Side-chain replacements in an antibody Fv against a DUF977 family protein

Target, a DUF977 family protein from the Klebsiella/Raoultella group: MAKRTQLQKVRDVRRIIDFVKEHGRITTVQVAKMTGLSIKTARLDMQVAQRTGEIVRYGRLGLFRDLRATIDFDLANYDGRKNVGGCVENCMVEEAQM

Starting Fv: VH: QVQLVQSGAEVKKPGASVKVSCKASGYDFANYEINWMRQAPGQGLEWMGWILALFDTTKYADKFQGRVTFTLDTSISTAYMELSRLRSDDTAVYYCARADDETQGLAYWGQGTLVTVSS VL: DVVMTQSPLSLPVTLGQPASISCRSSQSFGESILSTYLHWYLQKPGQSPQLLIYKASNRASGVPDRFSGSGSGTDFTLKISRVEAEDVGVYYCMQNLLPPYTFGQGTKLEIK

Backbone model:
């Protein structure tokens, strides 16, 4: 349960941002897995990442590369291309991490 | 309890600069941006920008770019807004505010600082 | 810039009667994202603004349940079911999705 230094926190937040920019989206579970942080700490770091203004938080759905990515996500869910029953990470299924 | 306390009212002449302080308490200062707004007499609210200590980064509204500077003194948990080359239409109440984690709205506001620019 | 347009700008209301304020965005971001960055503030006379409704429909702490918010897409509404004297002030909608963050022009609520 090491207390992170401020530098380590900055590095973890930067990793989150870089992942989102490369892959388009990240969820809280993915952050925790990538960083080894608890879900609670991962959620807090995602809020800091959002505050940098480099990426976009979309409610419970996680962090997105930009507004275009959030629009594309909504359009995919709207036209039913990813059936809600089988559409887990990119449709009407919300990340329930609160 | 999160609290933002601003410096007192200022009277300035056109062409001068003003520096408003915003002292924060009750939270980890580095992790939250401080937003700056202003409100001219009888007018609405106008966002000026934010500063985030953890990344030492700023965002300025384009209207104020080049005239406003945000700085921090993290040792005393204080943010500063400096507006230069003041004009009479810069007369306003200036506010600092912080967003809340849960709401993401500006939940915590300073009491406001009246800056009057007159000759 | 995202322009937030409120209607009406002046709202005289009889005590105990309902009130409704609309807020419209000049830009569309799809149906849902803007609502998660759309907030309402009340500025009582001589005071700083206070957060009233966040994420379009959620009451901030300490806000009476006579206040409610709704909306999606570009159209948002604040409602007061029964106006009380303490509700006097200027109401602002605000978006903090896309810099510059912008407020509506304000709706001044007065008791007639």

Binder residues carry H: or L: for the heavy or light chain and are numbered sequentially along each, not by an antibody scheme. Unprefixed residues are the target's. All structures, and all judgments of tighter, weaker or unchanged binding, were computed rather than measured.

The site was mostly helical. The heavy chain covered a largely nonpolar patch formed by Val10, Val13, Val48 and Thr52, and surrounded Arg51, which made salt bridges with H:Glu33 and H:Asp101. The light chain met the strand carrying Arg57 and Tyr58, along with helical Leu67 and Thr70.

The first variant changed H:Leu52 to Ser and L:Tyr37 to Gln. The leucine had rested against Arg51 and Thr52, while the tyrosine lay on Arg57 and hydrogen-bonded to its backbone and to Gln50. The variant was predicted to bind far more weakly than the start. No reliable pose emerged, and lost packing at either position could have been responsible.

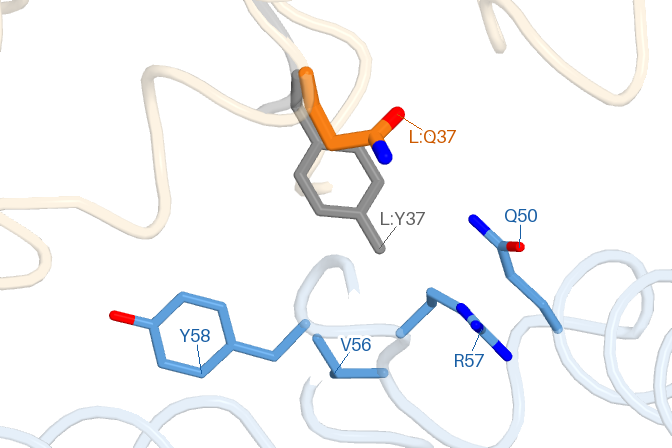
L:Tyr37 to Gln overlaid on the earlier pose near Gln50 and Arg57, with the old side chain gray, the new one orange and target residues blue. The close-ups each come from a single predicted structure, whose polar contacts are dashed; the text counts only contacts that most of the models share.

In CDR-L1, a variant changed L:Ser32 to Arg and L:Thr36 to Val. The serine had touched Tyr58, and the threonine had no lasting contact. Predicted to bind more tightly, this became the working design. The arginine hydrogen-bonded to Tyr58 and reached Tyr78 and Val88, and the valine also met Tyr58, although L:Tyr37 stopped packing against Arg57. Fuller coverage of the Tyr58 ring probably explained the gain.

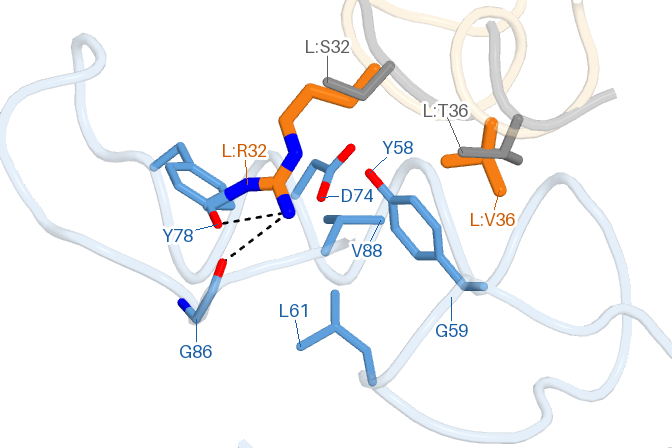
L:Ser32 to Arg and L:Thr36 to Val, with Tyr58, Tyr78 and Val88.

The same two neighbors of Tyr58 then changed again, L:Arg32 to Gly and L:Val36 to Leu. Predicted binding was much weaker, with no dependable pose. Glycine would remove the arginine's contacts and might loosen the loop, but its effect was not separated from the leucine's.

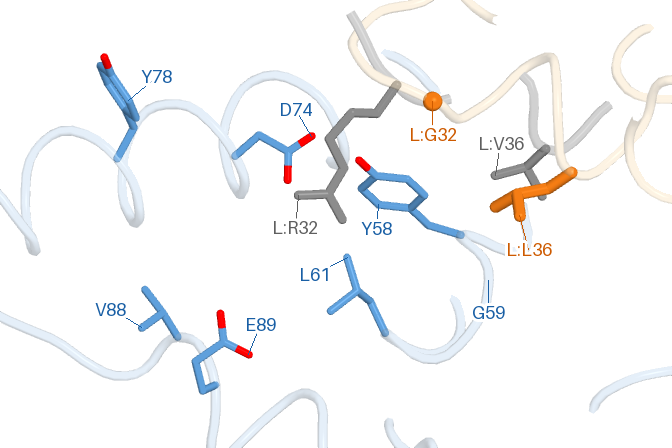
L:Arg32 to Gly and L:Val36 to Leu, with Tyr58, Tyr78 and Val88.

Next came L:Tyr37 to Pro and L:Leu98 to Asp. The tyrosine had bonded to Gln50 and the Arg57 backbone, and the CDR-L3 leucine had leaned on Leu67. This variant was predicted to bind far more weakly and could not be placed with confidence. Proline cannot supply those hydrogen bonds and aspartate suits a nonpolar neighbor poorly, so both were plausible causes.

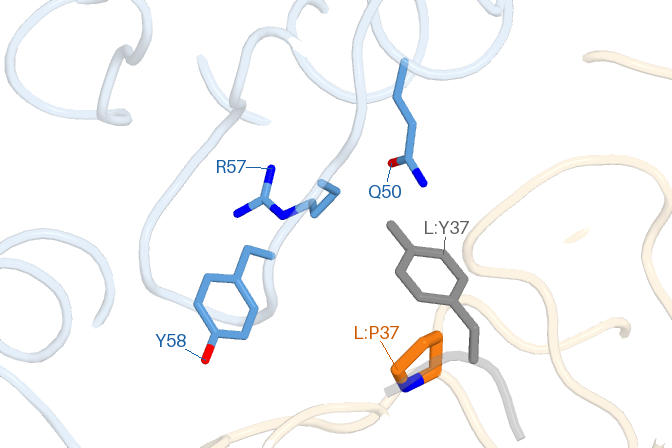
L:Tyr37 to Pro, with Gln50, Arg57 and Tyr58.

Another variant changed H:Asn31 to Trp and L:Ile33 to Trp. The asparagine had hydrogen-bonded to Lys9 and, through its backbone, to Arg51, and the isoleucine had sat against Tyr58 and Thr70. The prediction was for much weaker binding. The pose was uncertain, though either large ring may have crowded its site.

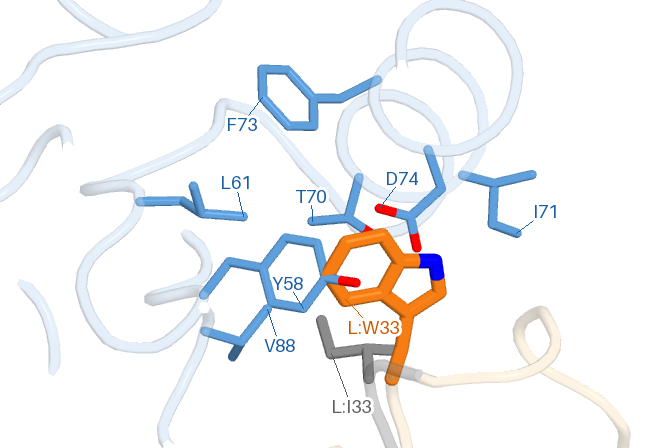
L:Ile33 to Trp overlaid on the earlier pose, with Tyr58, Thr70 and Asp74.

L:Tyr37 to His was paired with L:Lys55 to Gln, altering the partner of Gln50 and Arg57 and a CDR-L2 lysine salt-bridged to Glu89. The variant was predicted to bind about as tightly as the working design, which was retained. Histidine kept the Arg57 backbone bond and packed against that residue, while the Gln50 bond and the Glu89 bridge disappeared. Those two interactions seemed dispensable, unless the added packing offset their loss.

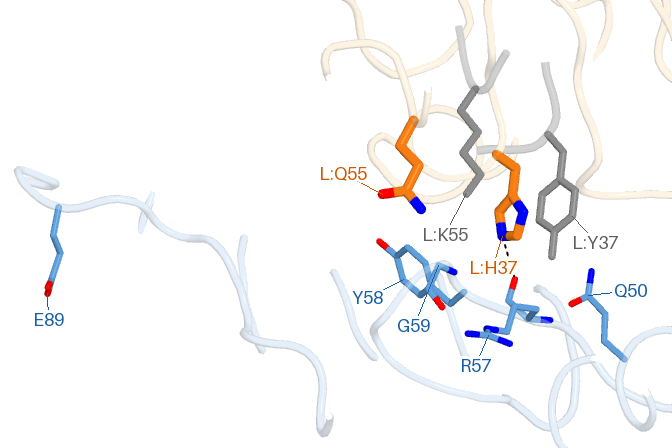
L:Tyr37 to His and L:Lys55 to Gln, with Gln50, Arg57 and Glu89.

The following variant changed L:Arg32 to Tyr and L:Val36 to Met. Both old residues had touched Tyr58, and the arginine also Tyr78 and Val88. It was predicted to bind more tightly, and both replacements were carried forward. Each new side chain packed only against Tyr58, so the contacts alone did not explain the gain. An aromatic ring and a flexible nonpolar chain may simply have fitted that tyrosine better.

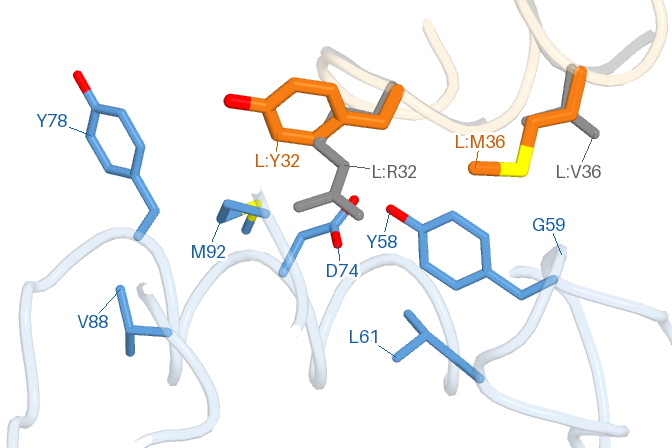
L:Arg32 to Tyr and L:Val36 to Met, with Tyr58, Tyr78 and Val88.

At the rim, H:Asp28 to Leu came with L:Glu31 to Asp. The former residue had only grazed Lys9, and the latter had no persistent partner. Binding was predicted to be far weaker, and the pose was unresolved. Such sparse contacts offered no explanation, although altered loop shape or electrostatics might have mattered.

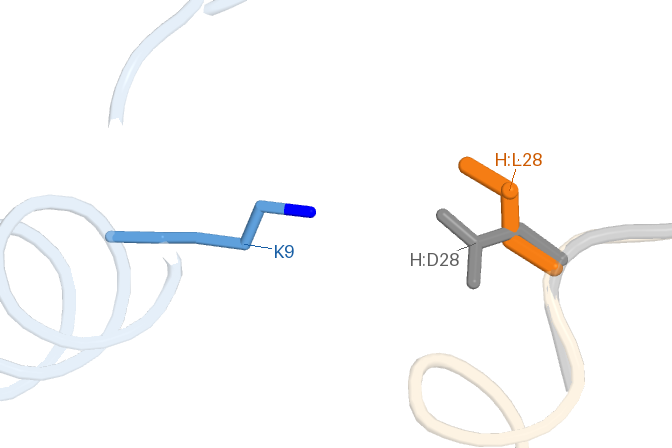
H:Asp28 to Leu overlaid on the earlier pose, with Lys9.

H:Tyr32 to Ile and H:Phe55 to Leu removed two rings, one lying on Arg51 and the other, in CDR-H2, on Val10, Val13, Val48 and Thr52. The pair was predicted to bind much more weakly. There was no trustworthy pose, but the smaller aliphatic side chains may have covered these surfaces less well.

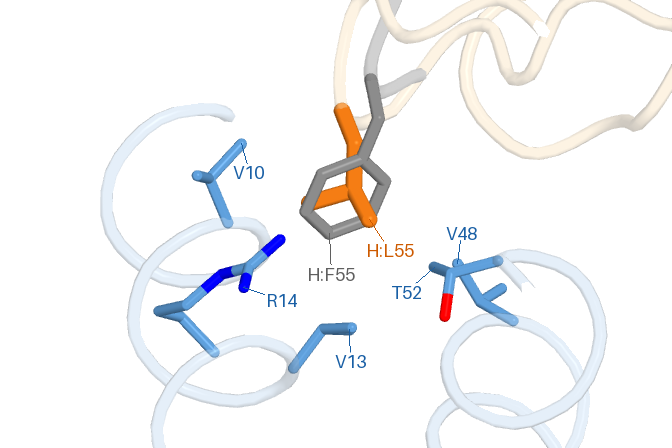
H:Phe55 to Leu, with Val10, Val13, Val48 and Thr52.

A further variant combined H:Leu54 to His, at a residue that had contacted Lys9 and Val10, with L:Ile33 to Leu, beside Tyr58 and Thr70. Much weaker binding was predicted, without a settled pose. A polar ring might suit Val10 poorly, or the shifted branch of leucine might have spoiled the fit at Tyr58.

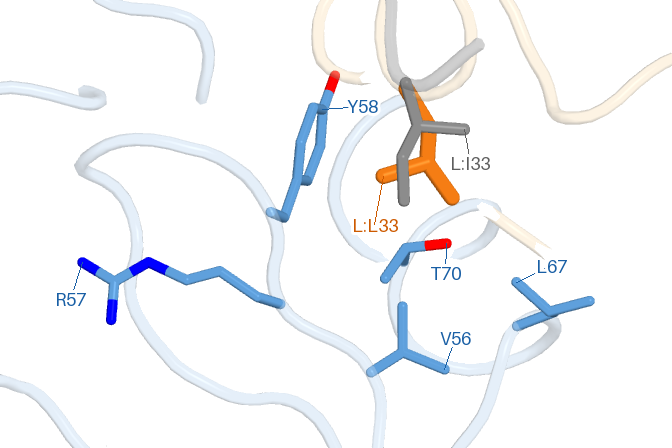
L:Ile33 to Leu, with Tyr58, Leu67 and Thr70.

H:Phe55 to Ile and L:Tyr32 to Glu replaced the rings on the valine patch and on Tyr58, respectively. This variant was predicted to bind far more weakly, and its placement was unclear. Loss of aromatic packing at either site was a likely cause.

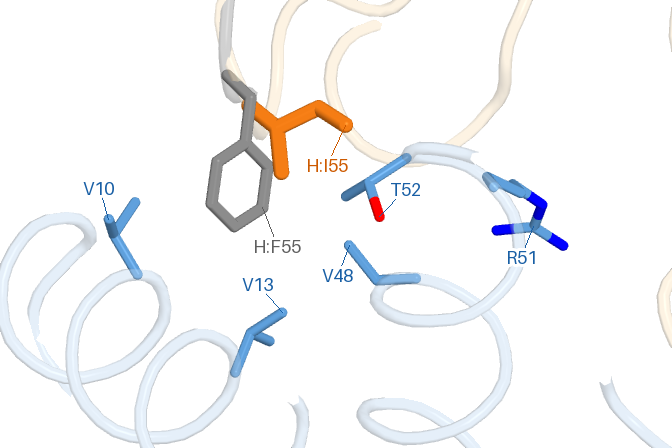
H:Phe55 to Ile overlaid on the earlier pose, with Val10, Val13, Val48 and Thr52.

H:Phe55 to Trp and L:Phe29 to Trp enlarged the rings that had met the valine patch and Leu67. Predicted binding was far weaker, and no credible pose resulted. At least one of these sites may have lacked room for an indole.

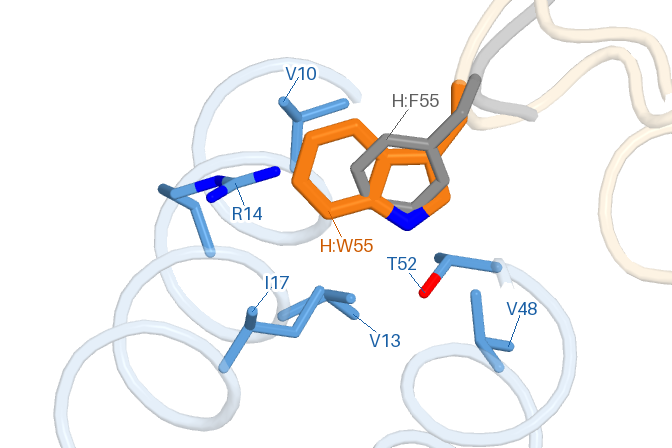
H:Phe55 to Trp, with Val10, Val13, Ile17 and Thr52.

Then came H:Glu33 to Asn and L:Met36 to Leu. The CDR-H1 glutamate had packed and formed a salt bridge with Arg51, and the methionine had touched Tyr58. The variant was predicted to bind far more tightly and became the working design. Asparagine hydrogen-bonded to the Arg51 backbone, and leucine spanned Tyr58, Val88 and Glu89. L:Lys55 regained its bridge to Glu89, and L:Leu98 its contact with Leu67. With H:Asp101 already pairing with Arg51, a second acid may have cost more to bury than it returned, though neither replacement was tested alone. Leucine's presence here suggested that glycine had been the greater problem in their earlier pairing.

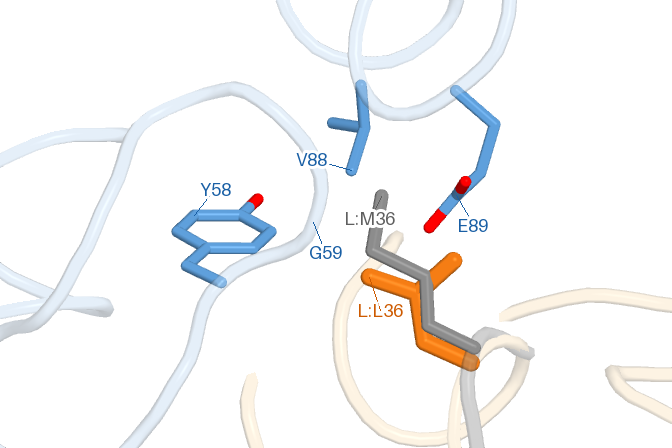
L:Met36 to Leu, with Tyr58, Val88 and Glu89.

H:Asn33 to His and L:Leu36 to Ile revisited the Arg51 backbone bond and the packing across Tyr58, Val88 and Glu89. The result was predicted to bind much more weakly. Histidine kept the bond and pressed against Arg51, but isoleucine missed Glu89, and H:Leu52 lost touch with Thr52. The bulkier histidine may have displaced its neighbors, or the beta-branched isoleucine may have fitted less well.

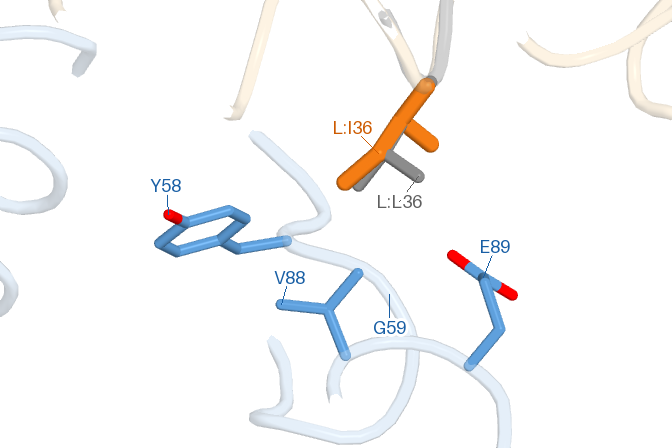
L:Leu36 to Ile, with Tyr58, Val88 and Glu89.

H:Phe55 to Leu was also tried with L:Tyr32 to Gly. In the working design, the phenylalanine covered Val10, Val13 and Thr52, and the tyrosine met Tyr58 and Gly85. Weaker binding was predicted. Leucine retained only Thr52, and glycine merely brushed Tyr58 and Asp74. L:Ile33 picked up Leu67, while L:Lys55 ceased packing against Glu89. Thinner coverage of the valines and Tyr58 probably accounted for the decline.

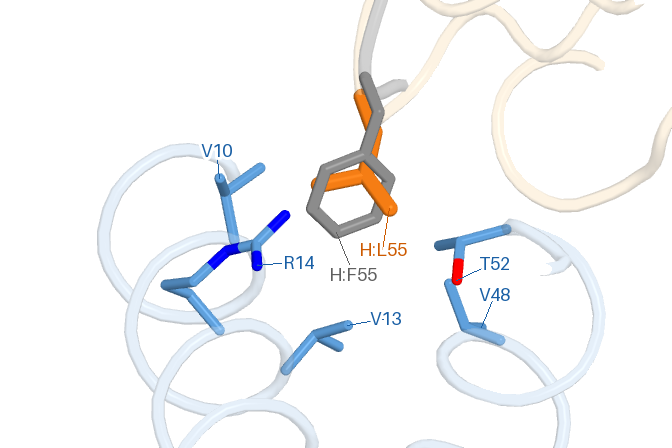
H:Phe55 to Leu, with Val10, Val13 and Thr52.

In CDR-H1, H:Tyr32 to Phe and H:Asn33 to Ser altered the ring lying on Arg51 and the amide bonded to its backbone. This variant was predicted to bind far more weakly. Phenylalanine preserved the packing, whereas serine scarcely reached Arg51. The missing backbone bond was the likelier cause, although the tyrosine hydroxyl may also have mattered.

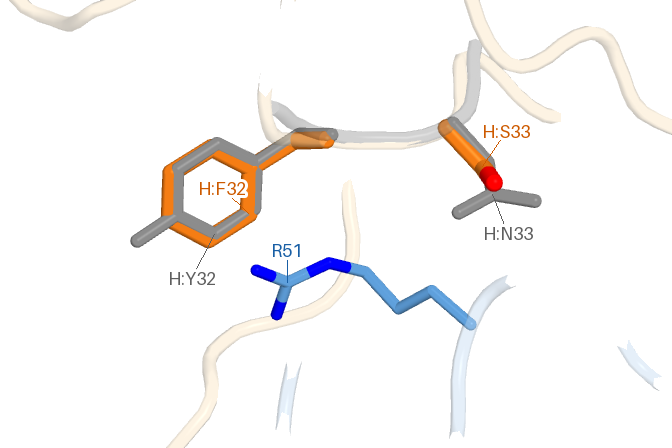
H:Tyr32 to Phe and H:Asn33 to Ser, with Arg51.

The best design overall carried H:Glu33 to Asn, L:Ser32 to Tyr and L:Thr36 to Leu. It had a confidently modelled interface and was predicted to bind far more tightly than the start.

Final Fv: VH: QVQLVQSGAEVKKPGASVKVSCKASGYDFANYNINWMRQAPGQGLEWMGWILALFDTTKYADKFQGRVTFTLDTSISTAYMELSRLRSDDTAVYYCARADDETQGLAYWGQGTLVTVSS VL: DVVMTQSPLSLPVTLGQPASISCRSSQSFGEYILSLYLHWYLQKPGQSPQLLIYKASNRASGVPDRFSGSGSGTDFTLKISRVEAEDVGVYYCMQNLLPPYTFGQGTKLEIK

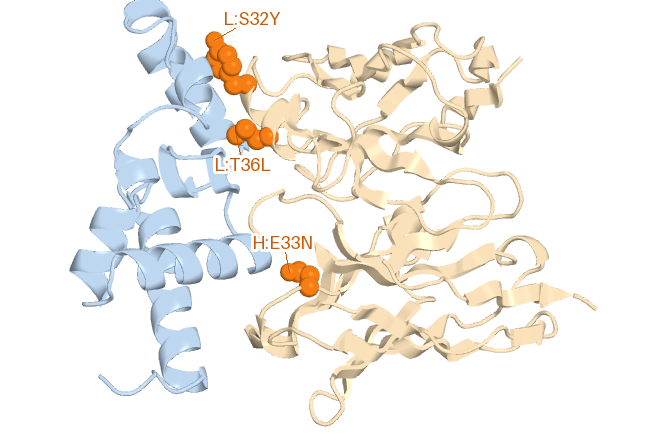
The final complex, with the target pale blue, the binder pale orange and side chains that differ from the start as orange spheres.

Around Arg51, the predictions favored a neutral amide at H:33 that reached the target backbone, alongside the charge of H:Asp101 and packing from H:Tyr32 and H:Leu52. Around Tyr58, they favored tyrosine at L:32, isoleucine at L:33 and a leucine at L:36 extending to Val88 and Glu89. L:37 appeared to need a ring able to hydrogen-bond to the Arg57 backbone, either tyrosine or histidine. The valine patch was best served by H:Phe55 with H:Leu54, and Leu67 by nonpolar partners such as L:Phe29 and L:Leu98.

Because replacements came in pairs, the cautions about single positions remained inferences. The predictions argued against aliphatic side chains or tryptophan at H:55, glycine or glutamate at L:32, and histidine or serine at H:33. They also disfavored putting tryptophan at existing contacts, making nonpolar contact residues polar, and treating the acidic rim residues as free to change.